# An antibody meets the strands of a DUF1857 protein

A lone arginine stands among acidic and oily side chains on the strands we are looking at. They belong to our target, a DUF1857-domain-containing protein from leotiomyceta.

Here is the target: MTVIYAAATAVVNPPGSELLISQDQLWEALELKRTQRFLAVIDTCEVLEDIDDTILREVKFKDGGGKFKAPVIGKTVQERVTHHAPISSTSGAGVEMFNVVGNTSRVLNIVSTGANPGELYLTFTFEWDHPEIEKGSAEELAKQIQYQASAPAGLAGTLGKIREMVKAGELGGSIIPSEAKPPSSSNRNSMELVQV

And here is the starting antibody Fv: VH: EVQLVESGGGLVQPGGSLRLSCAASGFTFNLYTMNWVRQAPGKGLEWVGFIRSRRRGETTEYSTSVKGRFTISRDNSKNTLYLQMNSLRAEDTAVYYCARNRYLLYLEFWGQGTLVTVSS VL: DIQMTQSPSSLSASVGDRVTITCRASSSINSVHWYQQKPGKAPKLLIYDTFLLQSGVPSRFSGSGSGTDYTLTISSLQPEDFATYYCQQFQSSIWTFGQGTKLEIK

Modelled complex:
Amino acid sequence: MTVIYAAATAVVNPPGSELLISQDQLWEALELKRTQRFLAVIDTCEVLEDIDDTILREVKFKDGGGKFKAPVIGKTVQERVTHHAPISSTSGAGVEMFNVVGNTSRVLNIVSTGANPGELYLTFTFEWDHPEIEKGSAEELAKQIQYQASAPAGLAGTLGKIREMVKAGELGGSIIPSEAKPPSSSNRNSMELVQV
Amino acid sequence: EVQLVESGGGLVQPGGSLRLSCAASGFTFNLYTMNWVRQAPGKGLEWVGFIRSRRRGETTEYSTSVKGRFTISRDNSKNTLYLQMNSLRAEDTAVYYCARNRYLLYLEFWGQGTLVTVSS
Amino acid sequence: DIQMTQSPSSLSASVGDRVTITCRASSSINSVHWYQQKPGKAPKLLIYDTFLLQSGVPSRFSGSGSGTDYTLTISSLQPEDFATYYCQQFQSSIWTFGQGTKLEIK
């Protein structure tokens, strides 16, 4: 039994960007991501319950979409998604936490700022619980290589989708809606990780 | 303190109808999915159905054993859950429990139950 | 539909014994939840999400499992633990209970 870790960080607004994403826009996109079919490999995303700062969702993957899945996840995954919103629109950190129901797998989507004003980062961390994989095995190493290679691509795909939403005017003021709206389109070139 | 109190059970003939009520207190009723579960005498637990929260549109789901015969509804202004049972059969004889879920996954709070007996 | 099968259907044990009850799903599920029911009483939640104890439940109760096979363990049986135990799952809008395991004093 083992837990396999991966992570990736991206600069949200690289030097020379014509399109700037605000912290509020980035956070709004993450809120929409928890409730919608954000990535093309997802067949369905159903919000089962929404209480306080936590939702329960059930995500069903398309055939082949589960190749990066945690060990106890079939084609269907139930997750509790908890939000720790940024304290202010200009500083601090926001954390969106995905806890997989029935094992210890966890994903964090982290919005953070740097030492200099205007620096904005998006970080994904993954903790994949694999009770079927023996620690120190060749299978563990193969999964570690796979997950660590996939993390930057999944993050880049998510950021690409967010940039499309900003360009299309789909992100604006932050009001927690009673019902989330689906995205207007999906990014056909996204590399996808389970839960991201 | 969360409390759920069922009422309306009794003796009814096959083919008859009966309406059960569940009075809820100690929580914000409209935020929660509510369930009916039954237990035939000396038998195990059988899920009957649920009705989702106000925010989730108050949609219903039913077990195949009761679908088309039973209707779950709620009155959020009275904090009350209902089960309308029609075309009753002998196999519907059971104690009927009202239960509140946590995140639609498991049943955290249960009422004491009300007995429905279907016999000639 | 997903069927939940408990084993054994009944079990006799003595105070202080270690007891294991199993629950098998007909296809892979995300988690199992466990309930205790004493005669004439409503069921009471013991364990949710396979391994998390409900508030007020003694640490002698534990749960484990994944996929299709799940267990409830009582590490040192106490007099108040003689009851019927049920497993339950929810997935794809379907609630399913196991048939129950009656735990009796030897």

Numbering is sequential along each chain. All structures and effects come from computational assessment of the interface, with nothing measured by experiment. Each mutant is built on, and compared with, the best design so far, our template.

## The center, around target Leu56 and Arg80

We begin with phenylalanine in place of heavy-chain Leu105, which rests on target Leu56 and Val101. Threonine and aspartate also replace light-chain Asn30 and Ser92, which hydrogen-bond to target Gln78 and Glu58. Computed binding goes down sharply, and no reliable pose emerges. Perhaps the ring is too bulky, though any swap could be responsible.

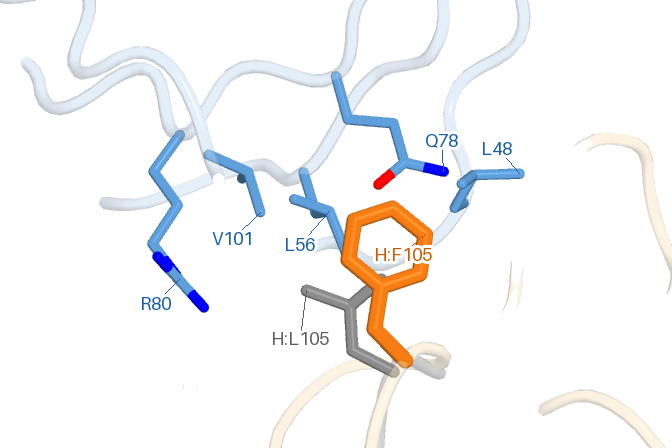
Phenylalanine (orange) in place of heavy-chain Leu105 (gray), with target residues including Leu56 and Val101 in blue. Each close-up shows one of several predicted models, with close polar atoms joined by dashes; only those that persist from model to model count as bonds in the text.

Next comes histidine in place of that same Leu105, with glycine for heavy-chain Leu104, which touches target Leu48 and bonds through its backbone to Glu49. Predicted binding is greatly reduced. The complex is uncertain, plausibly because hydrophobic packing is lost.

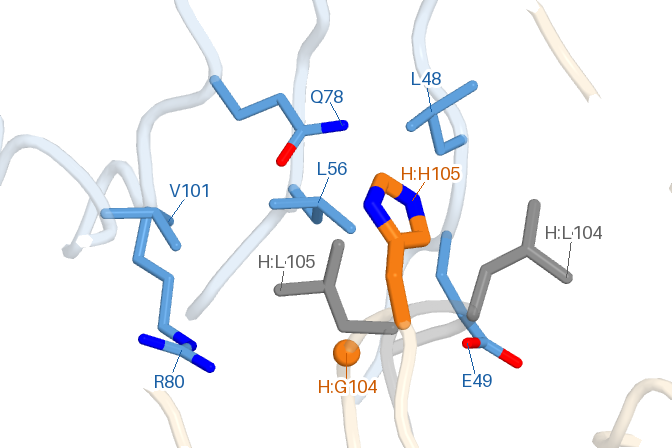
Heavy-chain Gly104 and His105, overlaid on the template's pose, near target Leu48 and Leu56.

Now take lysine in place of light-chain Asp49, the salt-bridge partner of target Arg80, and valine for light-chain Ile29, which has no stable contact. This pair is predicted to be very damaging and yields no dependable pose. Repulsion between lysine and arginine is a likely cause.

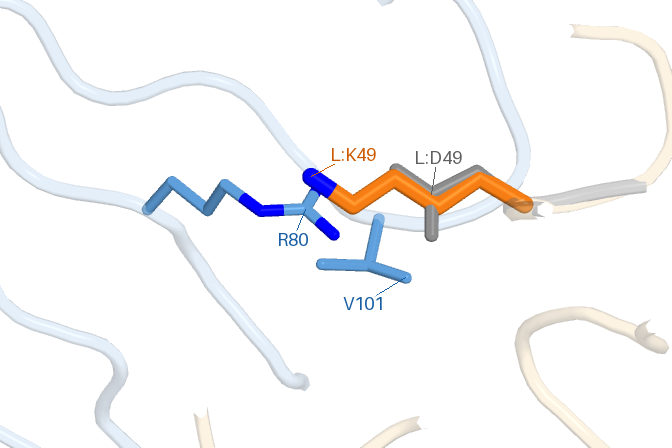
Lysine in place of light-chain Asp49, overlaid on the template's pose, near target Arg80.

Heavy-chain Tyr103 lies against target Thr54, Leu56 and Arg80, with a backbone bond to Glu49. Glutamate takes its place, alongside serine for heavy-chain Leu105 and alanine for light-chain Ser92. The mutant underperforms badly in silico. Without a trustworthy structure, we can only suspect lost packing.

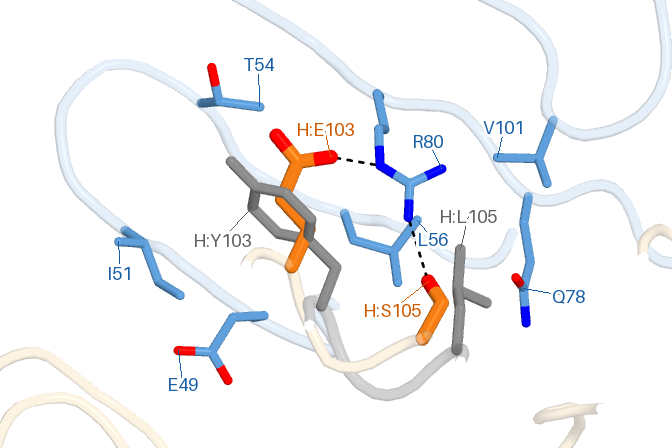
Heavy-chain Glu103 and Ser105, with target Leu56, Arg80 and Val101.

Consider isoleucine in place of heavy-chain Leu104, valine for heavy-chain Arg102, which grazes target Glu49, and glycine for light-chain Phe51, which covers target Asn103 and Thr104. Predicted binding is essentially unchanged, so the template stays. Isoleucine still meets Leu48, while valine and glycine make no lasting contact. Heavy-chain Ser53 and Tyr103 gain contacts with Glu49, which may compensate.

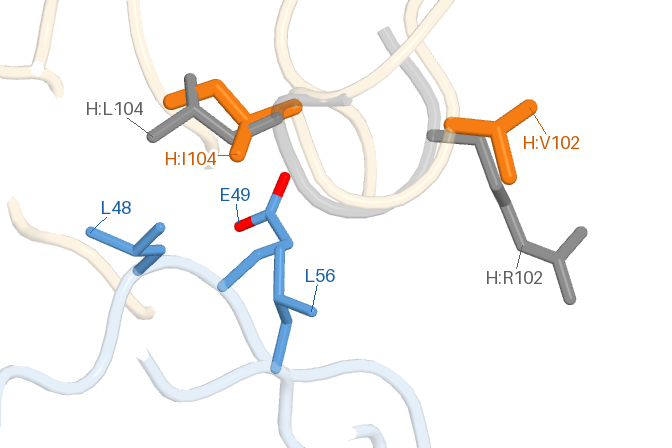
Heavy-chain Ile104 and Val102, with target Leu48 and Glu49.

Then we have phenylalanine in place of heavy-chain Tyr103, plus lysine and valine for light-chain Leu52 and Ile94, neither in steady contact. Computed binding goes up, and this becomes the template. Phenylalanine lies against target Glu49, Ile51, Thr54 and Leu56, Lys52 approaches the like-charged Arg80, and Val94 stays unengaged. Better ring packing may outweigh that repulsion.

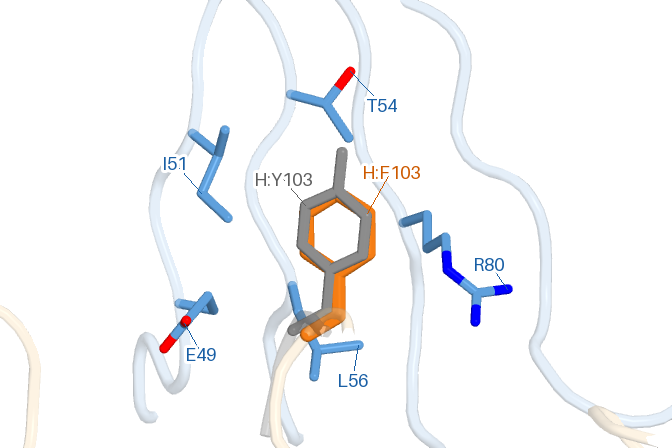
Phenylalanine in place of heavy-chain Tyr103, with target Ile51, Leu56 and Arg80.

## The strands carrying target Glu49 and Gln78

Heavy-chain Thr33 hydrogen-bonds to target Glu49. Serine takes its place, while heavy-chain Phe103 reverts to tyrosine and proline replaces Leu105, both neighbors of target Leu56. The combination is expected to reduce affinity severely. No convincing pose appears; proline may distort the loop.

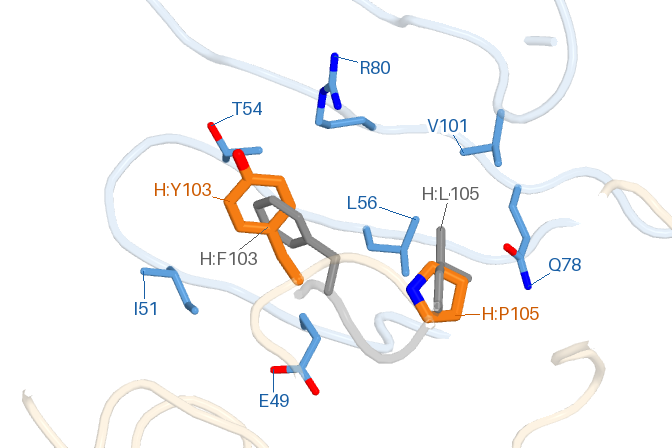
Heavy-chain Tyr103 and Pro105, with target Ile51, Leu56 and Val101.

Now leucine goes in place of heavy-chain Arg55, which pairs with target Asp50. Tryptophan and arginine replace light-chain Phe90 and Ser92, whose backbones bond to target Gln78 and Glu58. Computed binding falls steeply. The salt bridge and those bonds disappear, as do hydrogen bonds from light-chain Asn30. Tryptophan meets target Leu48 and Gln78, and arginine bonds to target Thr76 near the positive Lys60, apparently a poor exchange.

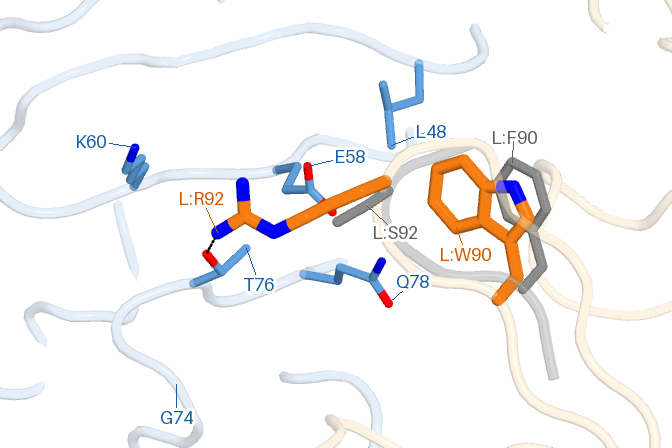
Light-chain Trp90 and Arg92, with target Lys60, Thr76 and Gln78.

What about threonine in place of heavy-chain Leu104, with isoleucine and glycine for light-chain Asp49 and Ser92? The originals contact target Leu48, Arg80 and Glu58, respectively. Predicted binding is much reduced, leaving the pose unresolved. Giving up both oily surface and a salt bridge could explain it.

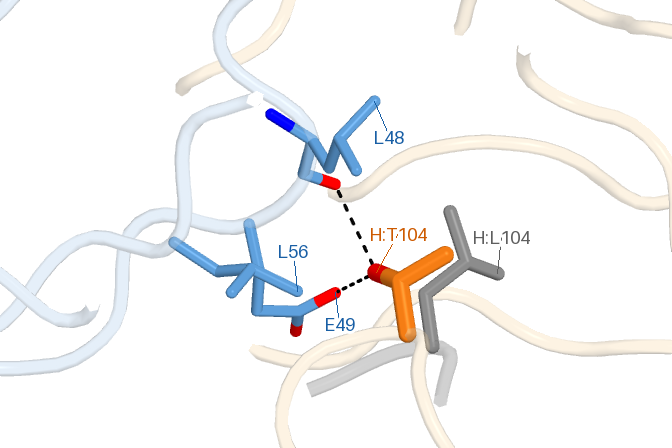
Threonine in place of heavy-chain Leu104, with target Leu48.

Our next mutant has leucine in place of heavy-chain Phe103 and tyrosine for Leu104, over target Leu56 and Leu48. It underperforms in silico. Both newcomers still pack, but heavy-chain Thr33 loses its backbone bond to target Glu49, suggesting a shifted fit.

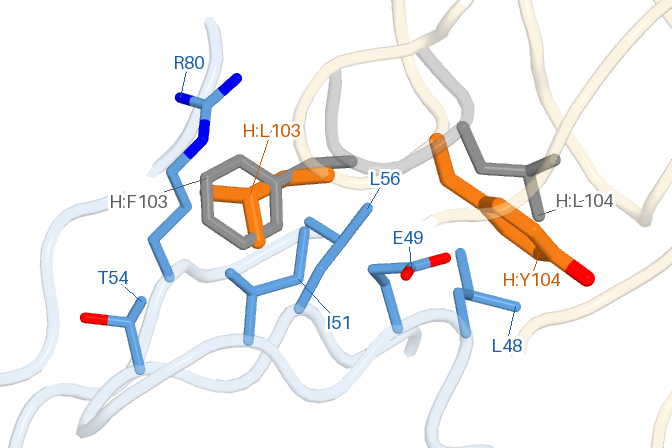
Heavy-chain Leu103 and Tyr104, with target Leu48, Glu49 and Leu56.

Take histidine in place of heavy-chain Thr33 and tyrosine for light-chain Phe90, partners of target Glu49 and Gln78. These swaps are predicted to be tolerated, with little change, and are not kept. Each still hydrogen-bonds to its partner, and gains and losses elsewhere seem to cancel.

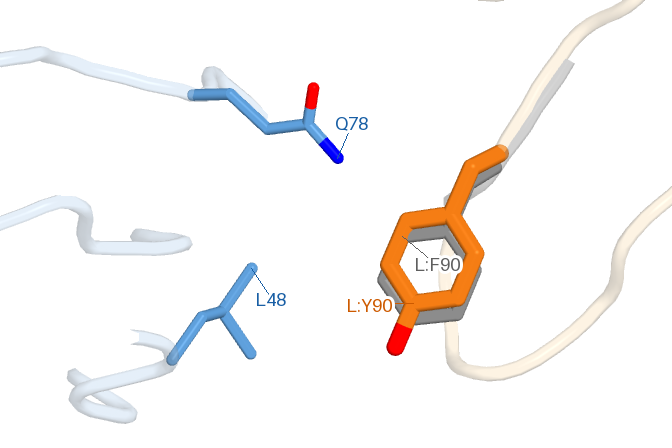
Tyrosine in place of light-chain Phe90, with target Leu48 and Gln78.

## The charged side chains

Heavy-chain Leu31 only brushes target Glu49 and Ile51. Aspartate takes its place, with alanine for heavy-chain Asn101 and arginine for light-chain Ser93, both lacking steady contacts. This set is expected to enhance affinity and becomes the template. Arg93 and heavy-chain Arg52 now form salt bridges to target Glu46, and heavy-chain Arg56 to Asp50. These pairings probably outweigh placing Asp31 near target Asp52.

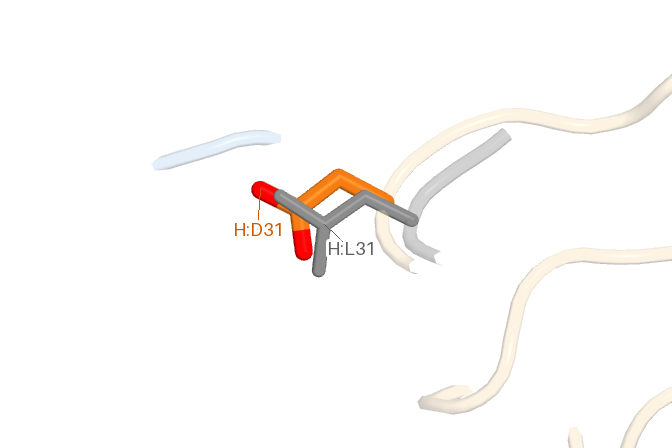
Aspartate in place of heavy-chain Leu31, with no target residue near enough to draw.

Heavy-chain Phe103 now touches target Glu49, Ile51, Thr54, Ile55, Leu56 and Arg80. Aspartate goes in its place, and tyrosine again replaces light-chain Phe90. Predicted binding is improved, and both swaps carry forward. Aspartate keeps touching Glu49 and Leu56 and forms a salt bridge with Arg80, while tyrosine retains the backbone bond to target Gln78. The bridge is a plausible explanation, though aspartate is never tested alone.

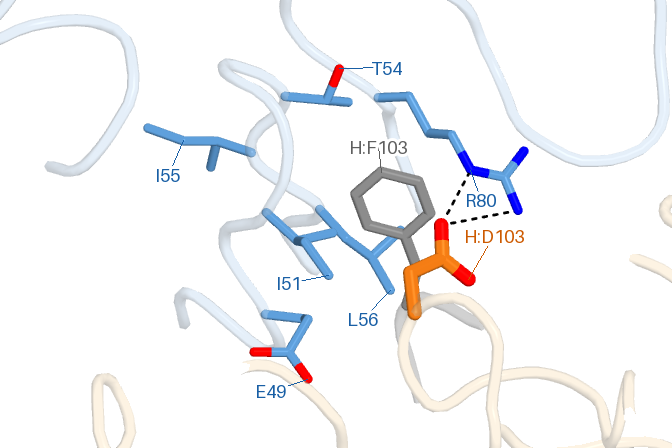
Aspartate in place of heavy-chain Phe103, with target Glu49, Leu56 and Arg80.

## The loop around target Gly102

Light-chain Asn30 touches target Val77 and bonds to the backbones of Gln78 and Val101, while light-chain Ser31 skims Val101 and Gly102. Tryptophan and isoleucine take their respective places, with glutamine for heavy-chain Leu105. Computed binding drops heavily, and no pose is credible. Crowding or a polar group on the oily patch may be responsible.

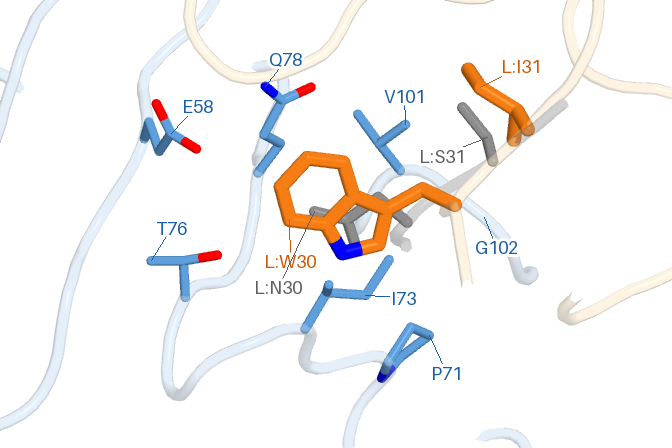
Light-chain Trp30 and Ile31, with target Gln78, Val101 and Gly102.

Now serine goes in place of heavy-chain Asp103 and phenylalanine replaces light-chain Arg93, the partners of target Arg80 and Glu46. Asparagine replaces light-chain Phe51, which rests on target Gly102 and Asn103. The mutant is predicted to be highly damaging. Serine and phenylalanine still touch the target, but asparagine disengages and both salt bridges vanish, likely explaining much of the loss.

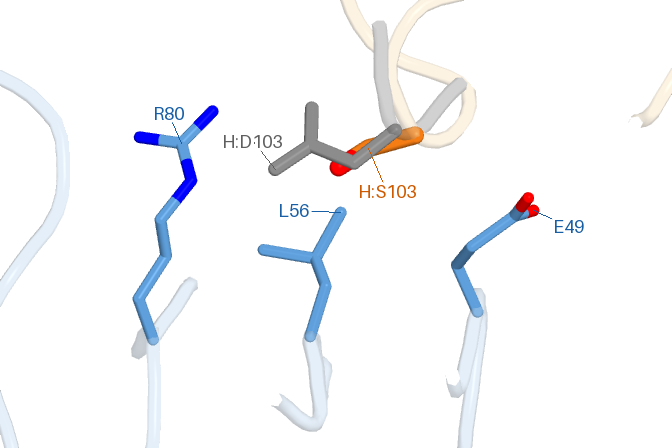
Serine in place of heavy-chain Asp103, with target Glu49, Leu56 and Arg80.

Consider phenylalanine in place of heavy-chain Tyr32, against target Ile51, with alanine and phenylalanine for light-chain Ser31 and Thr50, which graze target Gly102. Predicted binding is reduced. Phe32 and Ala31 keep the old contacts and Phe50 settles on Gly102, but light-chain Phe51 leaves target Asn103 and heavy-chain Asp31 leaves Ile51. Heavy-chain Glu61 also nears target Glu46, so an unfavorable shift is possible.

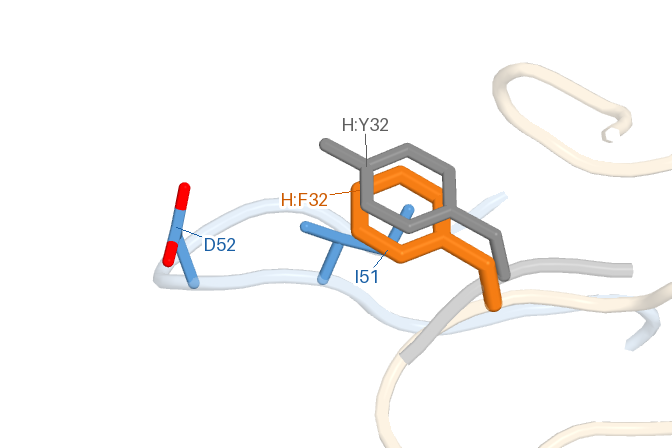
Phenylalanine in place of heavy-chain Tyr32, with target Ile51 and Asp52.

## The whole interface

The best design carries heavy-chain Asp31, Ala101 and Asp103 with light-chain Lys52, Tyr90, Arg93 and Val94. It far outperforms the start in silico, with a confidently modelled interface.

Here is its sequence: VH: EVQLVESGGGLVQPGGSLRLSCAASGFTFNDYTMNWVRQAPGKGLEWVGFIRSRRRGETTEYSTSVKGRFTISRDNSKNTLYLQMNSLRAEDTAVYYCARARDLLYLEFWGQGTLVTVSS VL: DIQMTQSPSSLSASVGDRVTITCRASSSINSVHWYQQKPGKAPKLLIYDTFKLQSGVPSRFSGSGSGTDYTLTISSLQPEDFATYYCQQYQSRVWTFGQGTKLEIK

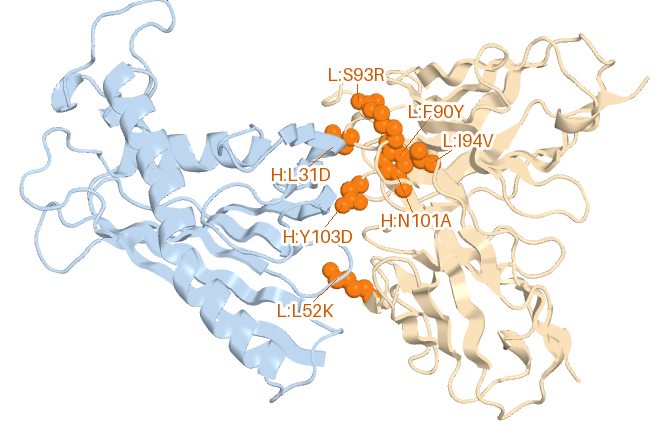
The final complex, target pale blue and antibody pale orange, with changed side chains as orange spheres.

So what does this target want? The predictions favor matched charges: aspartates at heavy-chain 103 and light-chain 49 facing target Arg80, and arginines at light-chain 93 and heavy-chain 52 and 55 facing target Glu46 and Asp50. They favor leucine or isoleucine at heavy-chain 104 against target Leu48, and leucine at heavy-chain 105 against Leu56 and Val101. Small polar residues supply hydrogen bonds, from heavy-chain Thr33 and Ser53 to target Glu49, and from light-chain Asn30 and Ser92 to Gln78 and Glu58.

The predictions argue against removing those salt bridges or replacing heavy-chain Leu105, light-chain Asn30 or light-chain Ser92. Every such mutant loses much of its computed binding, although the swaps always come in groups, so each position's share remains an inference.